# A Minibinder for YhbY: Side Chains on a Greasy, Charged Surface

## The site and the starting design

A phenylalanine on one strand is the most distinctive feature of this site: an aromatic side chain open to a partner, with a proline, a histidine and several charged residues around it. It belongs to YhbY from Fluviispira, a ribosome assembly RNA-binding protein and the target here. The binder was a 69-residue minibinder that met it mainly with its second and third helices. Every structure was modelled and every ranking computed; nothing was measured in a laboratory.

Target sequence: MARDIKQHKFSEILSSEQKAKLKGKAHHLKSTVQVGSQGFSETVVKEILLALEKHELIKVQLPGNSDAEAKNSQKDEIAQLLPKHTHVIGRIGRSLILYFEKEPSEAKITLKSL

Starting binder sequence: PSELKRLVMEHRRRAKEKGKYDEESRKLVNMLFYRAEYVDERRRRNGGRESKAEREAIRLVRSILRELQ

The predicted pose of the binder on its target:
Amino acid sequence: MARDIKQHKFSEILSSEQKAKLKGKAHHLKSTVQVGSQGFSETVVKEILLALEKHELIKVQLPGNSDAEAKNSQKDEIAQLLPKHTHVIGRIGRSLILYFEKEPSEAKITLKSL
Amino acid sequence: PSELKRLVMEHRRRAKEKGKYDEESRKLVNMLFYRAEYVDERRRRNGGRESKAEREAIRLVRSILRELQ
Repeated sequence: MARDIKQHKFSEILSSEQKAKLKGKAHHLKSTVQVGSQGFSETVVKEILLALEKHELIKVQLPGNSDAEAKNSQKDEIAQLLPKHTHVIGRIGRSLILYFEKEPSEAKITLKSL
Repeated sequence: PSELKRLVMEHRRRAKEKGKYDEESRKLVNMLFYRAEYVDERRRRNGGRESKAEREAIRLVRSILRELQ
């Protein structure tokens, strides 16, 4: 049972300004996780979760040559795989940008410092 | 309480009892706990109905947890 004395209030929705700033930071990142033709396999999901915990802001490179319908399906699919407090920031090319919000005391990237 | 959340919490209890708990495994289990909370919240917002996506998530998490034992 997770009971804290005082909990940080996590964001439910990030502002457009916050997303733009995070997307700017992500632009300089290398792709952290590459999703192959097998899609969101168990191995890929583990890799995404560990990358989010470690780096907080990551790029997930989706398979290339996807049409709009496939891209929407991939976005919906990955949204079902994400942990709580993880935000879909946007897209840069074939990469989907994800941000895992930690408590400020543990965070490397805080929303306040943007 | 979701089945997913109970599975993660039970795994954590068993791993602690066996003393088999490296740092990477602990971090992964913690992330799976946050995923379970997300699924719980979506389920409550959808009137408590289990979705096809929720069933797939449970299957996947069970497989991941089994490998960690």

The phenylalanine is the target's Phe100. In the starting model, the binder's Met31 and Tyr34, both on helix 2, touched it. Nearby, Leu28 lay against the target's Leu49 and Leu50, while Arg35 and Arg42 reached toward Gln80. On helix 3, Leu60, Ser63, Ile64 and Glu67 lined up near the target's Glu42, Val45 and Lys46. This design was the first running best, and each round below was compared with the running best of its moment.

## Helix 2 over the leucines and Phe100

Round one made a single substitution, methionine 31 to phenylalanine. It ranked far worse, and the running best stayed as it was. Met31 had sat mid-helix against the target's Leu49, Leu52, Glu53, Pro83 and Phe100. The variant gave no trustworthy complex, so its new contacts cannot be read. A plausible inference is that a rigid ring fitted this crowded spot less well than methionine's flexible chain.

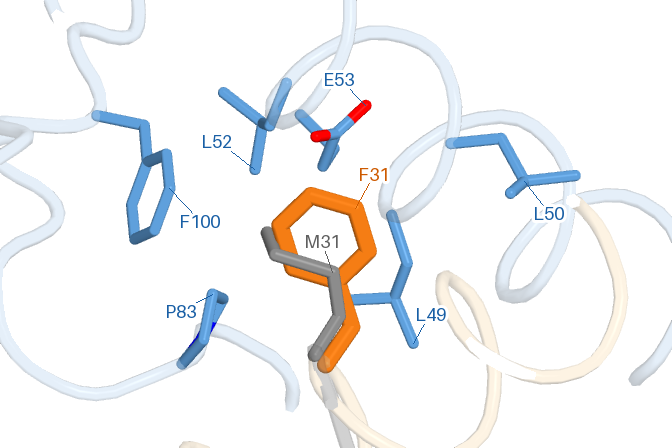
Methionine 31 to phenylalanine, with the old side chain in gray, the new one in orange and the target's Leu49, Leu50, Leu52, Glu53, Pro83 and Phe100 in blue; the variant is laid onto the earlier design's pose. Only one of the repeated predictions is pictured each time, with dashes for its possible hydrogen bonds; some don't hold up in repeat predictions, and the text doesn't count them.

Round two was glutamate 24 to isoleucine, near the start of helix 2. The result ranked far worse and was not carried forward. Glu24 had rested against the target's Leu50, where a greasy side chain might look natural. The model could not place the variant reliably, and the old contact does not explain so large a drop. Loss of a negative charge near the target's lysines may have contributed.

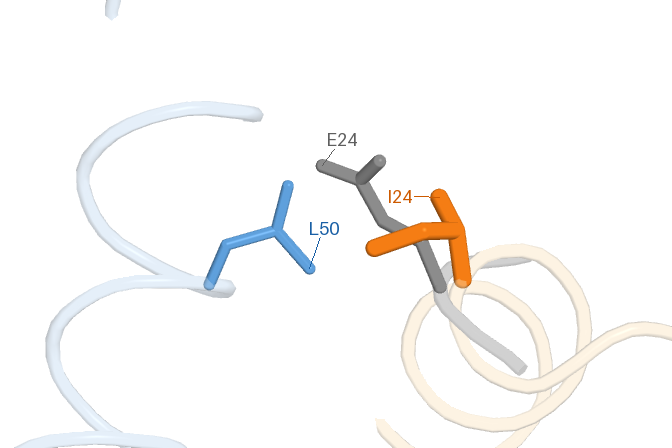
Glutamate 24 to isoleucine beside the target's Leu50, with the variant laid onto the earlier design's pose.

## Lys84, Gln80 and the helix 3 edge

Round three paired glutamate 37 to arginine with isoleucine 64 to valine. Together they ranked far worse, leaving the running best in place. Glu37, on helix 2, had lain along the target's Lys84; Ile64, on helix 3, had covered Glu42 and Lys46. No dependable complex came back. Arginine put a positive charge where a negative one had faced a lysine, and valine is smaller than isoleucine. Either could have hurt, and the pair does not say which did.

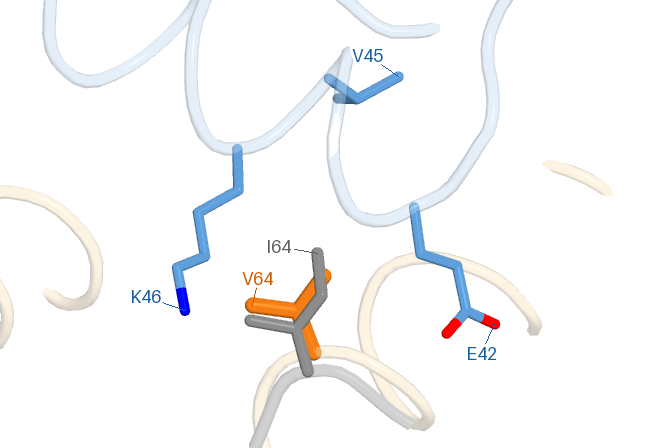
Isoleucine 64 to valine, near the target's Glu42, Val45 and Lys46.

In round four the substitution was arginine 42 to glutamate. It ranked worse, so the earlier design was kept. Arg42, toward the end of helix 2, had hydrogen-bonded to the target's Gln80; Glu42 of the binder held no steady contact. Elsewhere, the binder's Glu41 came to rest on Lys84, while Met31 lost Leu52. The likely reason is reach: glutamate is shorter than arginine, and it also carries the opposite charge.

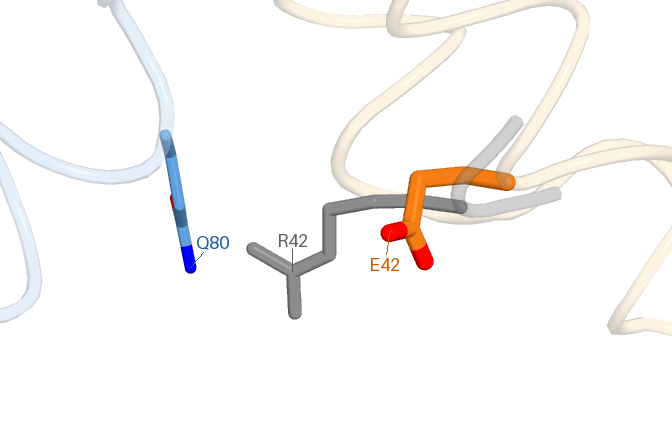
Arginine 42 to glutamate, near the target's Gln80.

Round five joined arginine 42 to phenylalanine with glutamate 67 to arginine. This combination also ranked worse, and it was dropped. Phe42 only grazed the target's Gln80, and its side chain could not replace the lost hydrogen bond. At the far end of helix 3, Glu67 had paired with the target's Lys46 despite sitting near the like-charged Glu42; Arg67 found no stable partner. The whole binder also shifted. Tyr34 lost its backbone hydrogen bond to Lys84 and its contact with His85, and Leu60 left Val45. New contacts included a salt bridge from the binder's Glu24 to Lys46. With so much moving, neither substitution can be blamed alone.

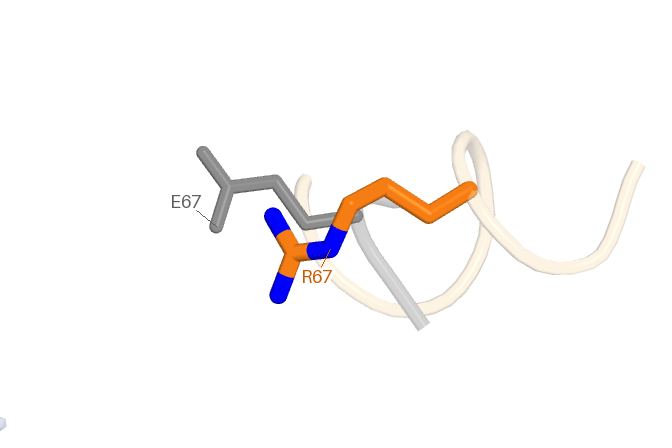
Glutamate 67 to arginine, with the old binder laid onto the new pose; no target residue lies close enough to be drawn.

## Tyr34 and its neighbors

Round six brought together tyrosine 34 to threonine and isoleucine 64 to tyrosine. The pair ranked far worse and went no further. Tyr34 had covered the target's Pro83, His85 and Phe100, with its backbone hydrogen-bonded to Lys84's. No credible complex emerged. Threonine is much too small to cover the same surface, a probable part of the loss, though the bulkier residue at 64 may have added to it.

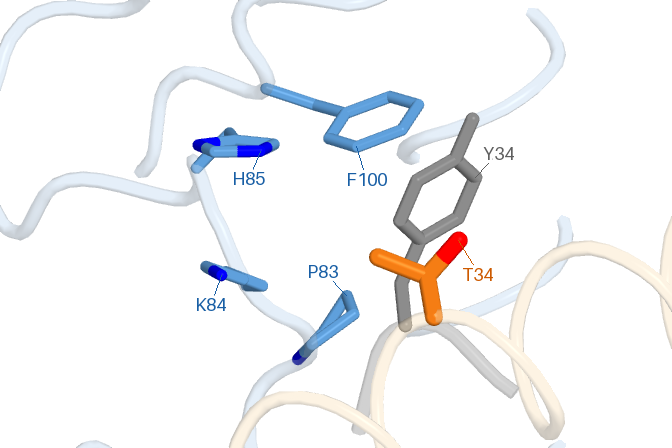
Tyrosine 34 to threonine, near the target's Pro83, Lys84, His85 and Phe100.

Round seven combined methionine 31 to phenylalanine with serine 63 to alanine. The outcome was far worse in rank, with the running best untouched. Ser63, on helix 3, had hydrogen-bonded to the target's Glu42, something alanine's side chain cannot do. The phenylalanine had already ranked far worse by itself, so this round says little about how much the serine mattered. Once more the predicted complex was too uncertain to interpret.

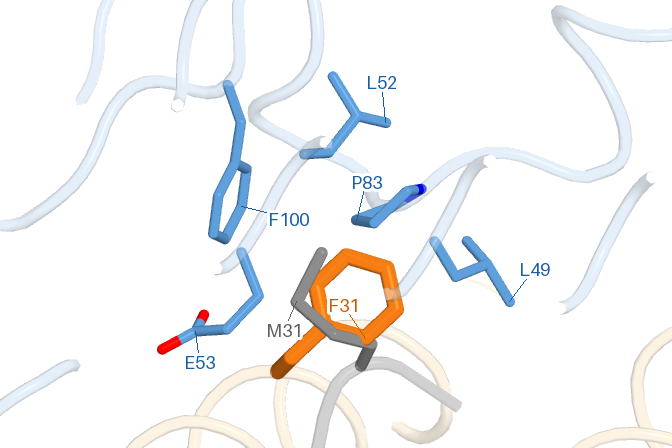
Methionine 31 to phenylalanine, near the target's Leu49, Leu52, Glu53, Pro83 and Phe100.

Round eight put tyrosine 34 to glutamate alongside arginine 42 to phenylalanine. Far worse was the ranking, and neither substitution was kept. Glutamate would have placed a charge where an aromatic ring had covered Pro83 and Phe100 of the target, a likely mismatch. The phenylalanine also removed the side chain that had bonded to Gln80. Their shares cannot be separated, and the complex was not modelled with confidence.

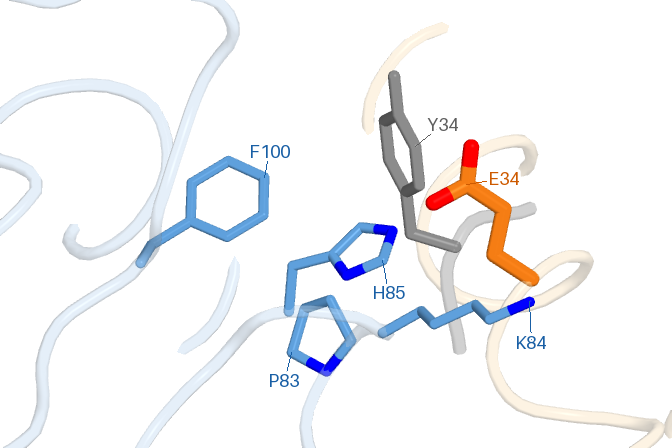
Tyrosine 34 to glutamate, near the target's Pro83, Lys84, His85 and Phe100.

## The Leu50 contact and the middle of helix 2

Round nine changed one residue, leucine 28 to lysine. The design ranked far worse, and the running best remained the starting design. Leu28 had nestled against the target's Leu49 and Leu50 and beside Lys46. A lysine there would offer charge to two leucines and sit near another positive side chain, which probably explains why no convincing complex was predicted.

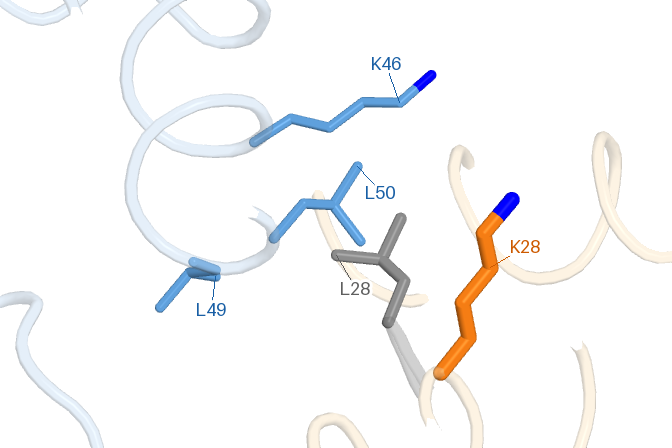
Leucine 28 to lysine, near the target's Lys46, Leu49 and Leu50.

Round ten consisted of phenylalanine 33 to leucine and tyrosine 38 to phenylalanine, both on helix 2. Ranked against the running best, the pair came out far worse and was discarded. Phe33 had made no steady contact with the target, while Tyr38 had leaned on Lys84. These are mild changes on paper: a smaller greasy residue and the loss of one hydroxyl. The contacts do not explain the size of the drop.

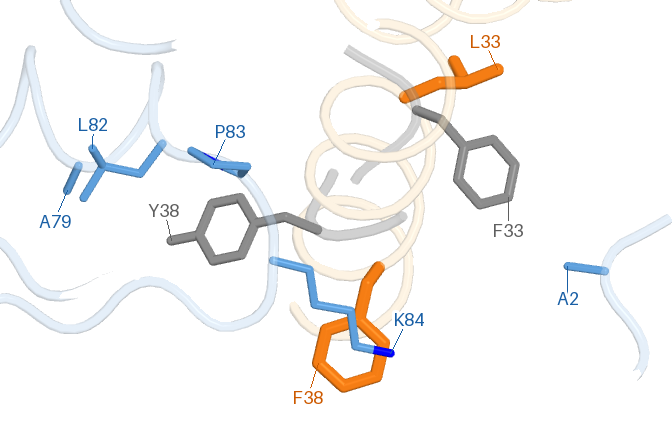
Tyrosine 38 to phenylalanine and phenylalanine 33 to leucine, near the target's Ala2, Ala79, Leu82, Pro83 and Lys84, with the variant laid onto the earlier design's pose.

## Helix 3 along Glu42 and Glu77

Round eleven coupled glutamate 56 to arginine with isoleucine 64 to leucine. The design ranked better and became the running best, carrying both substitutions forward. Glu56, on helix 3, had made no steady contact; Arg56 formed a salt bridge with the target's Glu77. Leu64 still touched Glu42 but let go of Lys46, and the binder's Glu67 lost its salt bridge to that lysine. The new pairing of opposite charges is a reasonable explanation for the gain, although the leucine was never tested apart from it.

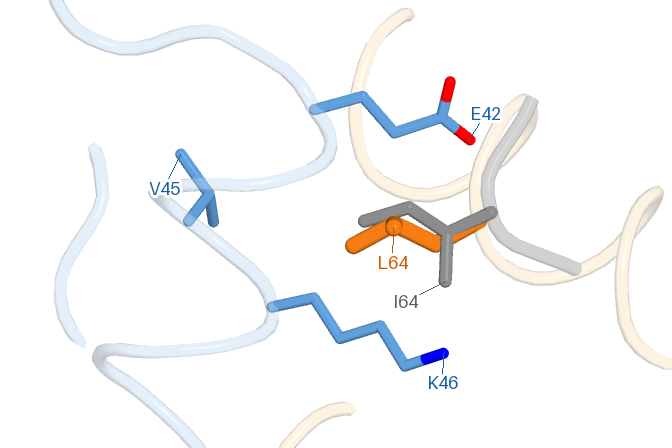
Isoleucine 64 to leucine, near the target's Glu42, Val45 and Lys46.

Round twelve carried arginine 56 to alanine and glutamate 67 to glutamine. It ranked worse, so Arg56 and Glu67 both stayed. Ala56 settled on the target's Ser41 but could not pair with Glu77, and Gln67 made no steady contact. Ser63 lost its hydrogen bond to Glu42, and the binder's Glu41 lost a salt bridge to Lys84. Small gains appeared around Gln80 and Leu81. Losing the arginine's charge probably mattered, though the glutamine came with it.

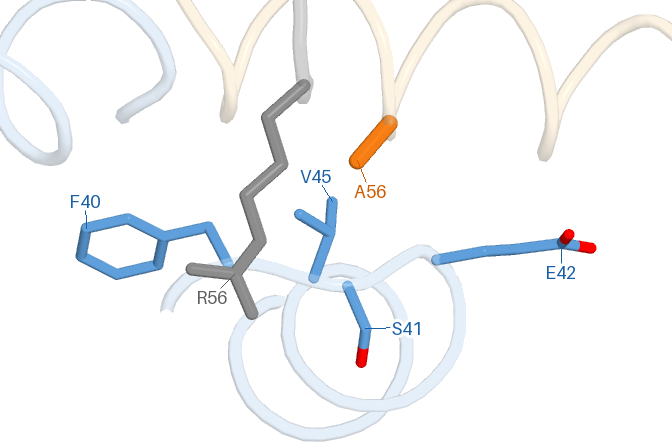
Arginine 56 to alanine, near the target's Phe40, Ser41, Glu42 and Val45, with the old binder laid onto the new pose.

Round thirteen held glutamate 41 to lysine and leucine 64 to arginine. Ranking far worse, it left the running best alone. Glu41, on helix 2, had been salt-bridged to the target's Lys84, and a lysine would set like charges near each other. Leu64 had touched Glu42, which might seem to welcome an arginine, yet no reliable complex was predicted. The two effects remain tangled.

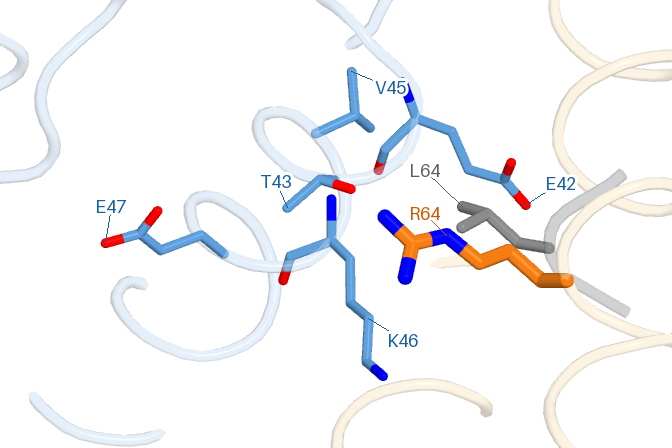
Leucine 64 to arginine, near the target's Glu42, Thr43, Val45, Lys46 and Glu47, with the variant laid onto the earlier design's pose.

## Tyr34 and Leu60 revisited

Round fourteen was tyrosine 34 to leucine alone. It ranked worse, and the tyrosine was retained. Leu34 held on to the target's Pro83 and Phe100, touched Lys84, and kept the backbone hydrogen bond there. What disappeared was the contact with His85, perhaps because leucine is smaller than tyrosine.

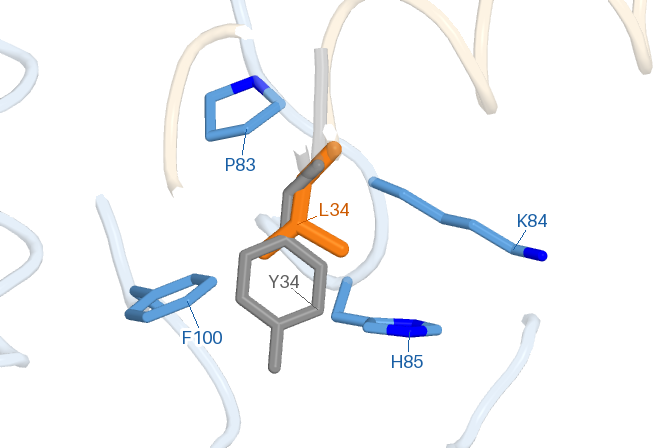
Tyrosine 34 to leucine, near the target's Pro83, Lys84, His85 and Phe100.

Round fifteen replaced one helix 3 residue, leucine 60 to arginine. The variant ranked far worse and was set aside. Leu60 had touched the target's Glu42. Arg60 instead reached Phe40 and Leu81 and formed a salt bridge with Glu77. These look like gains, so the listed contacts do not account for the result. One possibility is that a charged side chain was costly in this partly greasy stretch.

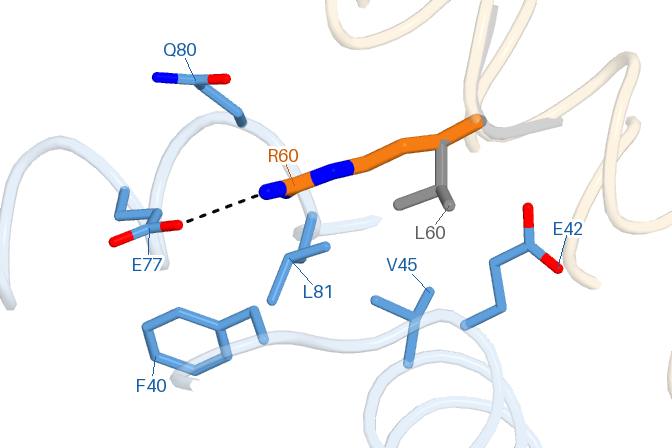
Leucine 60 to arginine, near the target's Phe40, Glu42, Val45, Glu77, Gln80 and Leu81.

## The Pro83 loop and the Glu53 edge

Round sixteen united arginine 35 to methionine and tyrosine 38 to arginine, both on helix 2. The pair ranked far better, and both substitutions entered the running best. Arg35 had hydrogen-bonded to the backbone of the target's Gln80 and touched Leu81 and Pro83; Met35 rested on Leu49 and Pro83. Arg38's side chain hydrogen-bonded to the backbone of Pro83 and Thr86, and also lay along Lys84. Arg42 gained bonds to the backbone of Ala79 and Gln80, while Glu41 gave up its salt bridge to Lys84. Greasy methionine against leucine and proline suits this surface, but the pair was not split, so the credit is shared.

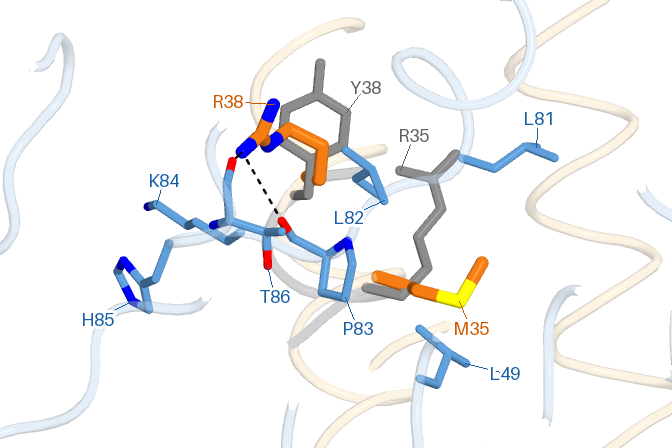
Arginine 35 to methionine and tyrosine 38 to arginine, near the target's Leu49, Leu81, Leu82, Pro83, Lys84, His85 and Thr86.

Round seventeen was asparagine 30 to arginine. This design ranked better and took over as the running best. Asn30, on helix 2, had made no steady contact. Arg30 formed salt bridges with the target's Glu53 and Glu106, despite the like-charged Lys102 nearby. Glu24 also regained a useful role, pairing with Lys46, while Leu28 lost touch with Leu49. Because this substitution stood alone, the gain can be assigned to it, most likely through its attraction to the two glutamates.

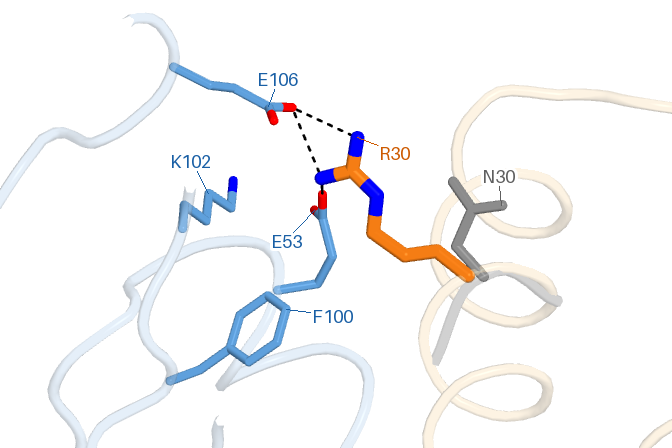
Asparagine 30 to arginine, near the target's Glu53, Phe100, Lys102 and Glu106.

Round eighteen paired tyrosine 34 to leucine with leucine 64 to isoleucine. The ranking was about the same, and the running best was not replaced. Leu34 kept every target contact of Tyr34, His85 included, along with the backbone hydrogen bond to Lys84. Ile64 matched Leu64 against Glu42 and Lys46. Leu28 recovered Leu49 as Glu24 lost its salt bridge to Lys46. Similar contacts fit a similar ranking.

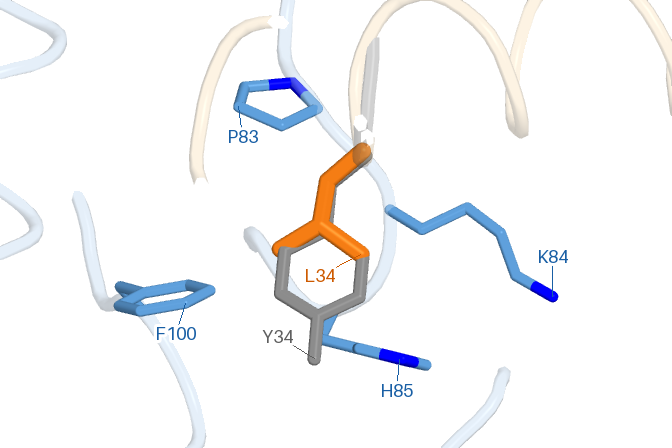
Tyrosine 34 to leucine, near the target's Pro83, Lys84, His85 and Phe100.

## The best design and what the site asked for

The best design overall was the one from round seventeen. It carried Arg30, Met35, Arg38, Arg56 and Leu64, ranked far better than the start, and had a confidently predicted interface.

Final binder sequence: PSELKRLVMEHRRRAKEKGKYDEESRKLVRMLFYMAERVDERRRRNGGRESKAERRAIRLVRSLLRELQ

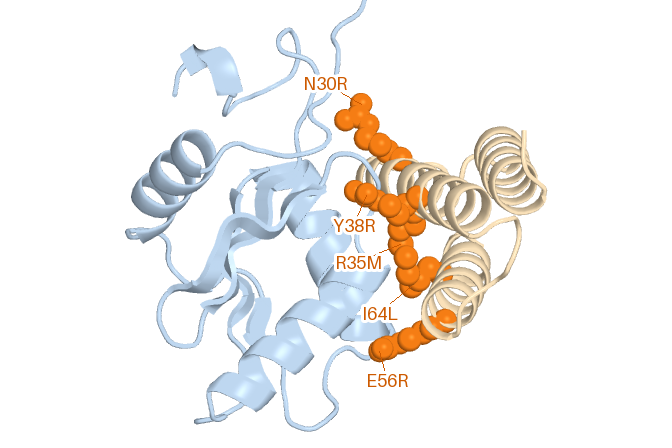
The whole final complex, with the target in pale blue, the binder in pale orange and the side chains that differ from the start as orange spheres.

The predictions favored a greasy core on helix 2, bordered by well-placed charges. Leucine at 28 and methionine at 31 suited the target's leucines and Phe100; lysine at 28 and phenylalanine at 31 each ranked far worse alone. Position 34 wanted a sizeable, uncharged side chain over Pro83 and Phe100. Tyrosine was the safer choice, since leucine ranked worse alone but held level in a later background, paired with isoleucine 64. Threonine and glutamate there failed to rank well, though always with a partner substitution.

Around that core, the predictions favored arginine at 30, facing Glu53 and Glu106. Arginine at 56, facing Glu77, was also favored, but it was never isolated. Arginine at 42 served Gln80: glutamate ranked worse alone, and phenylalanine did poorly in two pairs. Methionine at 35 and arginine at 38 should be treated as a set until tested apart. In the final model, Arg38 lay on Lys84 without the backbone bonds seen when it was introduced, so those bonds are uncertain.

On helix 3, leucine at 60 was strongly preferred to arginine, even though arginine found a salt bridge. Leucine or isoleucine looked suitable at 64, whereas valine, tyrosine and arginine all appeared in pairs that ranked far worse. Keeping glutamate at 67 near Lys46 was sensible, with the caveat that its replacements also came in pairs. Glutamate at 24 was better supported, as isoleucine there ranked far worse alone.

The general advice is to match charge to the target's glutamates and lysines at the rim, and to keep charge off the leucine and phenylalanine surface. A new salt bridge should not be bought with a greasy contact. Positive charge near Lys84 needs case-by-case care: it accompanied poor rankings at 37 and 41, yet arginine at 38 belonged to the pair that ranked far better.